The target was a transcriptional repressor from Acetobacteraceae.

Target sequence: MADSRFSSTSGLSFTQAVDDQLNRAVQLCRARGARLTEARRFVLGLILSADRPIGAYDLLAQIRPVQPNAAPPTVYRALDFLLEQGLIHKLERLAAFVGCTHAMMCDDGCHHHDAWGVHKAQFLICHTCGRAWELEQEKVVPALMAAAEQVGFSAETATIEVEGVCADCKRAQETE

Starting minibinder sequence: PKLVLTKEDWNAYDEAGGKEEFLAILKERGFTFKTQAEYSKALSEAYRDWKRENGGYDESLYDIQ

Modelled complex:
Amino acid sequence: MADSRFSSTSGLSFTQAVDDQLNRAVQLCRARGARLTEARRFVLGLILSADRPIGAYDLLAQIRPVQPNAAPPTVYRALDFLLEQGLIHKLERLAAFVGCTHAMMCDDGCHHHDAWGVHKAQFLICHTCGRAWELEQEKVVPALMAAAEQVGFSAETATIEVEGVCADCKRAQETE
Amino acid sequence: PKLVLTKEDWNAYDEAGGKEEFLAILKERGFTFKTQAEYSKALSEAYRDWKRENGGYDESLYDIQ
């Protein structure tokens, strides 16, 4: 069959914008001595294509029409890899995942580890529509880490999740 | 018999991406599955056991339950 296993699954092709992000992710992984396998690429593509954070169950449901033998470890292992590579973030409050803006926009020279070596993640989450935005502030995490150091806590990671109502939802509420 | 997978097995699983190639590997070891649900359960249990021994506790597995 000329339509290889990959080609026969291509009924779920991504937009050009997402494909460009995926190709960048391939290069980032390669530079680190890692491989963005077909499954890892597909899971990342689903996450980047979603208009809101997407959970592991929904990812599996979207994979199975393309890969009928897919099992939960297909998703979990891909997610673990993508998290390890810094390509996605987990929103703990939602148990869902989003793409990492910094990884997709920066080259290998953009190291966002502060003096503490802590991986940064900062998000605004609208509880009305469920959408999330990554904050691009550089002062918030260092202030939090400094506070942790004052009590002798050795921080390894930090995640900041701010829940509220986004501008669009607030505007909609004000016109009712 | 309980399915026990090594690091190399999980690397092969990742390369197969859930495709038929990994099922063929398991068949060569004498494991067969009559349904997708049986296969999924066996893999999920094997992954949970592997993570417990090799990567610590992964709460994301329990969030799906």

All structures here were computed, and every statement about binding is a prediction drawn from a modeled interface, not a measurement.

## Mutant 1: Ile64→Phe

Against the parent, meaning the best design so far, Ile64→Phe likely tied on predicted binding. This loop residue near the binder's C-terminus lay against target Tyr76 as either isoleucine or phenylalanine. The aromatic ring found no new partner, and the starting design remained the parent.

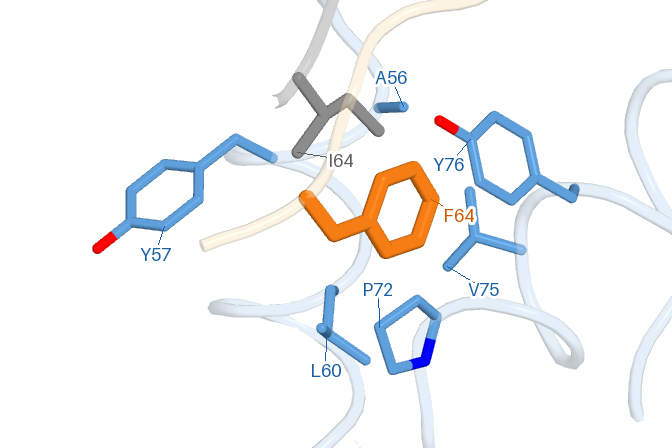
Ile64→Phe near target Tyr57, Leu60 and Tyr76, with the old side chain in gray, the new one in orange and target residues in blue. The close-ups each come from a single predicted structure, whose polar contacts are dashed; the discussion ignores those that don't recur across predictions.

## Mutant 2: Asp63→Leu

The Asp63→Leu mutant showed essentially unchanged predicted binding. The loop aspartate had no consistent partner, and leucine only grazed target Tyr76. The binder shifted: among other changes, its Asn11 gained a hydrogen bond to target Arg77, while its Lys19 traded a salt bridge with target Glu38 for contacts with Asn69. Gains and losses may have canceled, and the mutation was not kept.

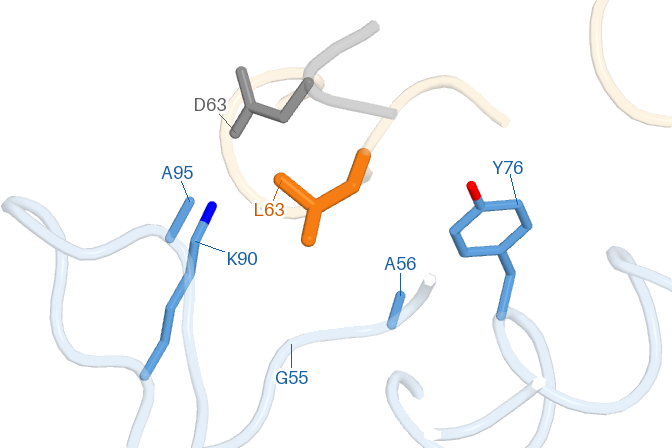
Asp63→Leu near target Ala56, Tyr76 and Lys90.

## Mutant 3: Ile64→Trp

Introduced into this binder, Ile64→Trp was predicted to be a neutral change. Despite its size, tryptophan made less contact with target Tyr76 than isoleucine had. Elsewhere, binder Lys19 left target Glu38 for Asn69 and Ala71. Extra bulk at position 64 seemed to offer nothing, and the parent stood.

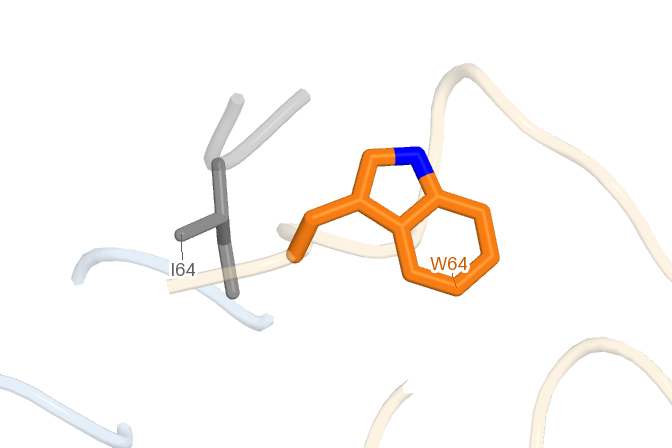
Ile64→Trp, with the parent overlaid on the mutant's pose.

## Mutant 4: Ile64→Gly

The binder bearing Ile64→Gly was expected to stick to the target about as well as the parent. Glycine gave up the packing against target Tyr76 and merely brushed Tyr57, and binder Ser40 lost its hydrogen bond to target Arg64. Since neither enlarging nor removing the side chain mattered much, position 64 probably contributed little in this parent. Isoleucine stayed.

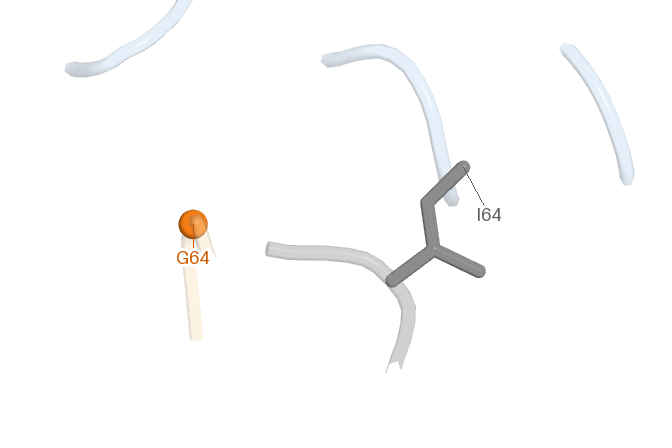
Ile64→Gly, with the parent overlaid on the mutant's pose.

## Mutant 5: Lys19→Arg

Against the parent, Lys19→Arg likely won on predicted binding. In this binder loop, lysine had formed a salt bridge with target Glu38 and rested against Gln67; arginine kept only the salt bridge. Its flat guanidinium group can offer a carboxylate two hydrogen bonds at once, which may have made a better pairing, although the contacts alone did not explain the gain. This mutant became the parent.

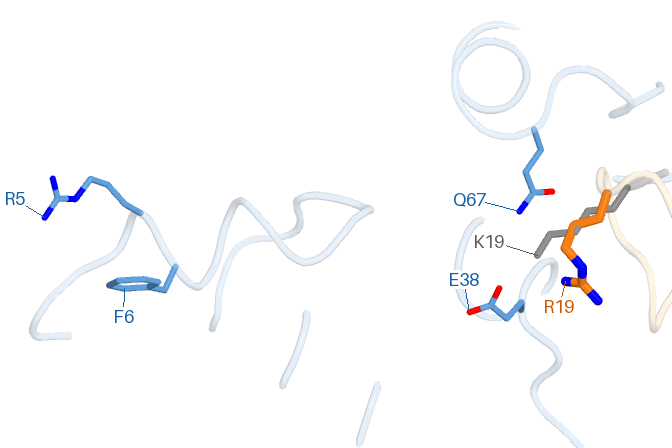
Lys19→Arg near target Glu38 and Gln67.

## Mutant 6: Ser40→Tyr

The Ser40→Tyr mutant showed greatly reduced predicted binding. Serine, in binder helix 3, had hydrogen-bonded to target Arg64, but with tyrosine the binder could not be placed reliably on the target. Both residues carry a hydroxyl, yet tyrosine holds it at the end of a large ring, for which there may have been no room. Serine was retained.

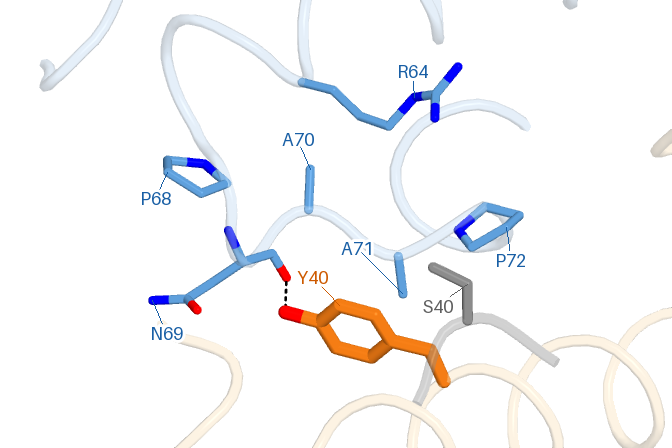
Ser40→Tyr near target Arg64, Asn69 and Ala71.

## Mutant 7: Tyr47→Ile

Introduced into the parent, Tyr47→Ile was a major setback for predicted binding and was discarded. From binder helix 3, the tyrosine had nestled against target Pro73, Tyr76 and Arg77. The mutant gave no trustworthy model of the complex. A short, branched side chain probably could not cover the same surface as a flat ring, so hydrophobicity alone seemed insufficient.

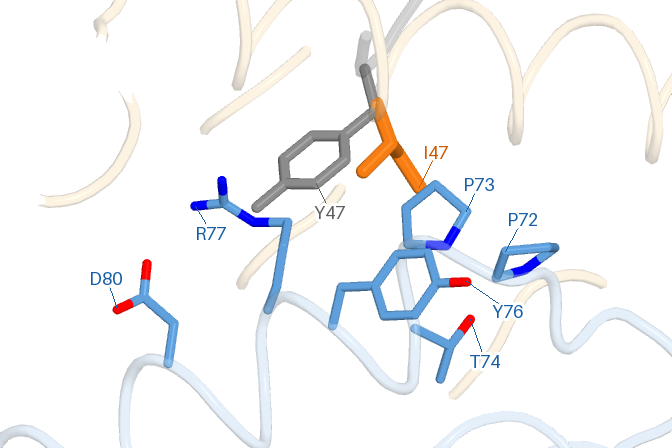
Tyr47→Ile, overlaid on the parent's pose, near target Pro73, Tyr76, Arg77 and Asp80.

## Mutant 8: Tyr13→Val

The binder bearing Tyr13→Val was predicted to stick far worse than the parent. In binder helix 1, tyrosine had packed against target Pro73 and Thr74 and hydrogen-bonded to both the side chain and backbone of Thr74. Valine only skimmed these residues and Arg77. Binder Ser44 gained contact with target Pro73, but binder Arg19 lost its salt bridge. Valine presumably lacked both the reach and the hydroxyl that suited this site, and tyrosine stayed.

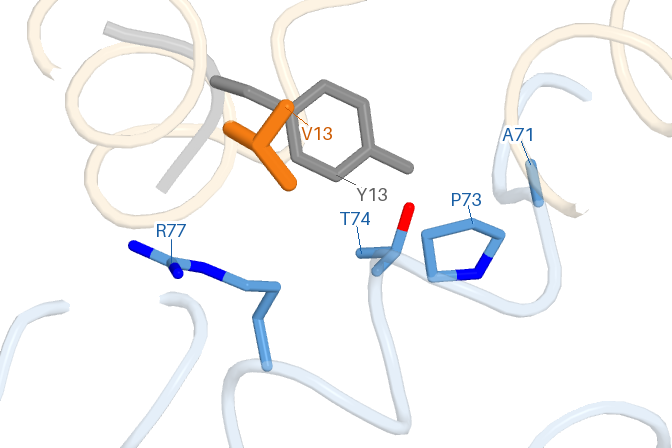
Tyr13→Val near target Pro73, Thr74 and Arg77.

## Mutant 9: Asp14→Asn

Against the parent, Asp14→Asn likely lost on predicted binding, by a wide margin. The aspartate in binder helix 1 had formed salt bridges with target Arg40 and Arg77; with asparagine, the binder's placement became uncertain. Asparagine is nearly the same size but neutral, which pointed to negative charge as the important property beside these two arginines. The mutation was dropped.

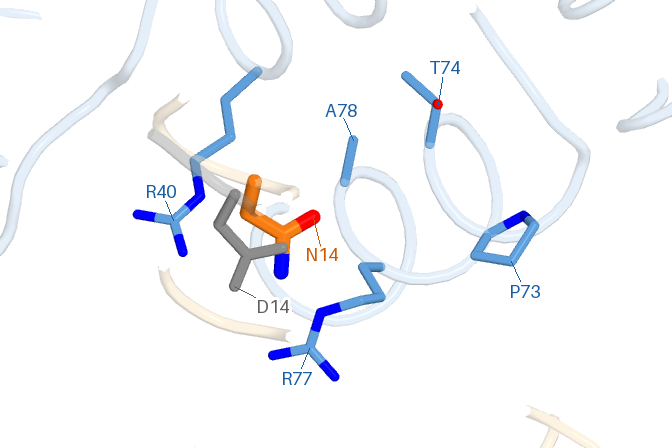
Asp14→Asn, overlaid on the parent's pose, near target Arg40 and Arg77.

## Mutant 10: Tyr62→His

The Tyr62→His mutant showed improved predicted binding. In the parent's C-terminal loop, tyrosine had lain against target Tyr76, Leu79 and Phe97. Histidine kept the Tyr76 contact and exchanged the others for packing and a hydrogen bond with target Asp80.

Nearby, binder Asp58 gained a salt bridge and binder Ser60 a hydrogen bond, both with target Lys90, although Asp58 also approached the like charge of target Glu92. The smaller, polar ring may have let the loop settle into a better polar network. His62 was carried forward with Arg19.

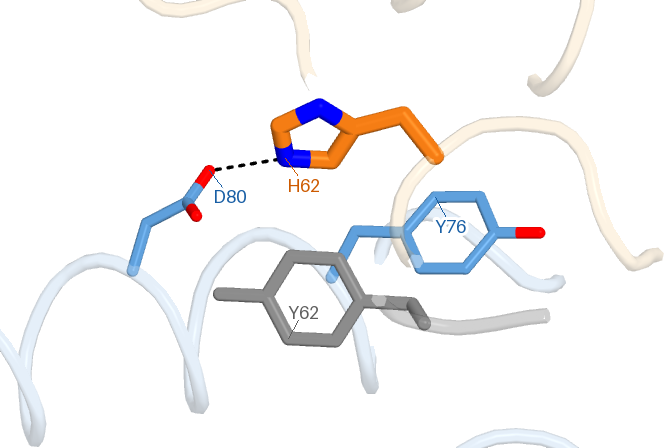
Tyr62→His near target Tyr76 and Asp80, with the parent overlaid on the mutant's pose.

## Mutant 11: Tyr47→Lys

Introduced into the new parent, Tyr47→Lys was a severe setback for predicted binding. Here the binder's tyrosine had hydrogen-bonded to target Asp80 as well as contacting Pro73, Tyr76 and Arg77. Lysine could in principle pair with that aspartate, but no dependable binding arrangement emerged. Together with the isoleucine result, this suggested that the site favored a broad aromatic ring. Tyrosine was kept.

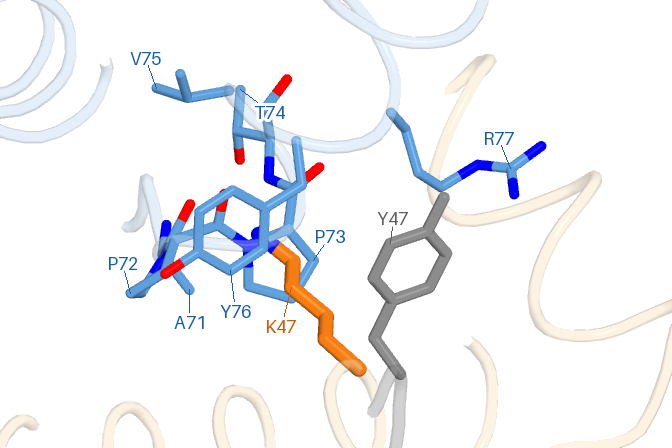
Tyr47→Lys, overlaid on the parent's pose, near target Pro73, Tyr76 and Arg77.

## Mutant 12: Arg19→Met

The binder bearing Arg19→Met was expected to stick much less well than the parent. Methionine, long but uncharged, lost the salt bridge with target Glu38 and lay against Asn69 and Ala70 instead. The hydrogen bond from binder Gln36 to the backbone of target Asn69 also disappeared, as did the pairing of binder Asp58 with target Lys90. The new packing apparently could not replace these polar contacts, and the parent stood.

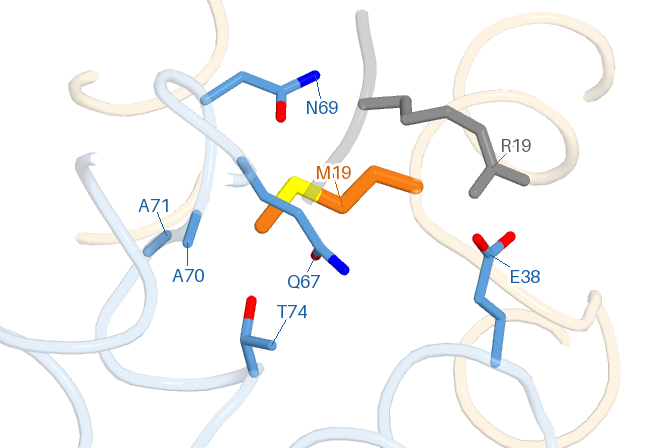
Arg19→Met near target Glu38, Asn69 and Ala70.

## Mutant 13: Arg19→Gln

Against the parent, Arg19→Gln likely lost heavily on predicted binding. Glutamine rested against target Asn69 without engaging Glu38, and binder His62 lost its packing with target Asp80. A polar and a nonpolar neutral residue had now both fared poorly, suggesting that position 19 needed positive charge. Arginine remained.

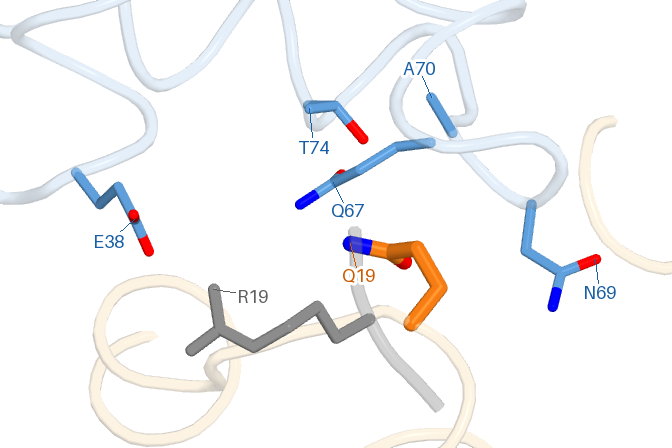
Arg19→Gln near target Glu38, Gln67 and Asn69.

## Mutant 14: Lys51→Tyr

The Lys51→Tyr mutant showed sharply reduced predicted binding and was set aside. Lysine, in binder helix 3, had formed a salt bridge with target Asp80, whereas tyrosine made only glancing contact with Arg77 and Asp80. Binder His62 also lost its hold on that aspartate. New contacts from binder Leu61 and Ile64 to target Tyr76 and Tyr57, respectively, seemingly could not make up for depriving the carboxylate of two partners.

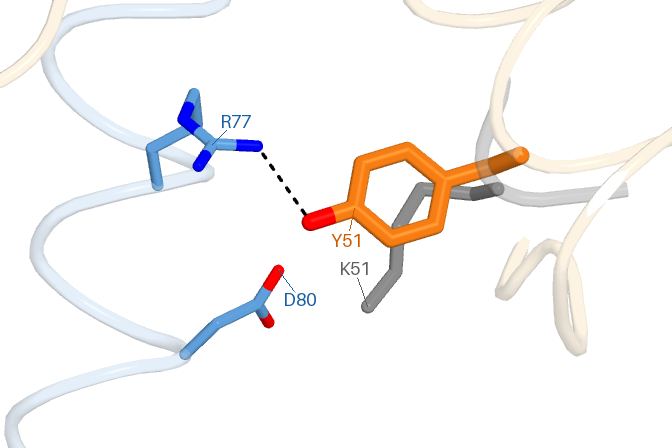
Lys51→Tyr near target Arg77 and Asp80.

## Mutant 15: Leu61→Ile

Introduced into the parent, Leu61→Ile was an improvement for predicted binding and was kept. From the binder's C-terminal loop, both isomers packed against target Leu79 and Phe97, and binder Ile64 gained contact with target Tyr57. Isoleucine branches closer to the backbone and may have seated the loop better. The added contact was no full explanation, since it had also appeared with Lys51→Tyr.

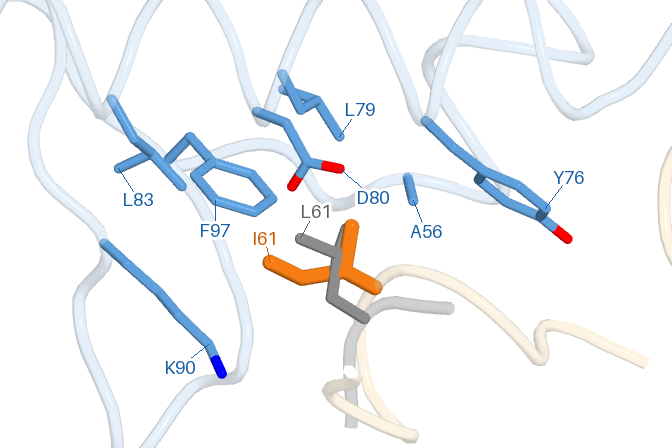
Leu61→Ile near target Tyr76, Leu79 and Phe97.

## What the predictions favored

The best design carried Lys19→Arg/Leu61→Ile/Tyr62→His. It was predicted to bind far better than the starting design, and its interface was modeled with confidence.

Final sequence: PKLVLTKEDWNAYDEAGGREEFLAILKERGFTFKTQAEYSKALSEAYRDWKRENGGYDESIHDIQ

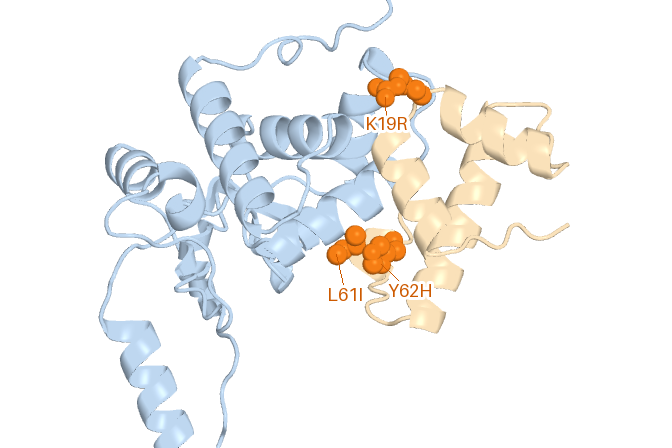
The final complex, with the target in pale blue, the binder in pale orange and the Lys19→Arg/Leu61→Ile/Tyr62→His side chains as orange spheres.

The predictions favored tyrosines at binder positions 13 and 47, with their rings against target Pro73 and hydrogen bonds to target Thr74 and Asp80, respectively. Binder Trp10 and Leu43 packed on the same proline but were never varied. Around this center, complementary charges were preferred: binder Asp14 for target Arg40 and Arg77, and binder Lys51 for target Asp80. Arginine did best at binder position 19, although its earlier salt bridge with target Glu38 was not evident in the final model.

The binder's C-terminal loop offered room for gains, with isoleucine at 61 against target Leu79 and Phe97, and histidine at 62 against target Tyr76 and Asp80. Binder positions 63 and 64 tolerated change in the starting design, but were not retested once Ile64 had become more extensively packed. The changes to avoid, according to the predictions, were replacing Tyr13 or Tyr47 with nonaromatic residues, removing the charge at 14, 19 or 51, and putting a bulky ring in place of Ser40.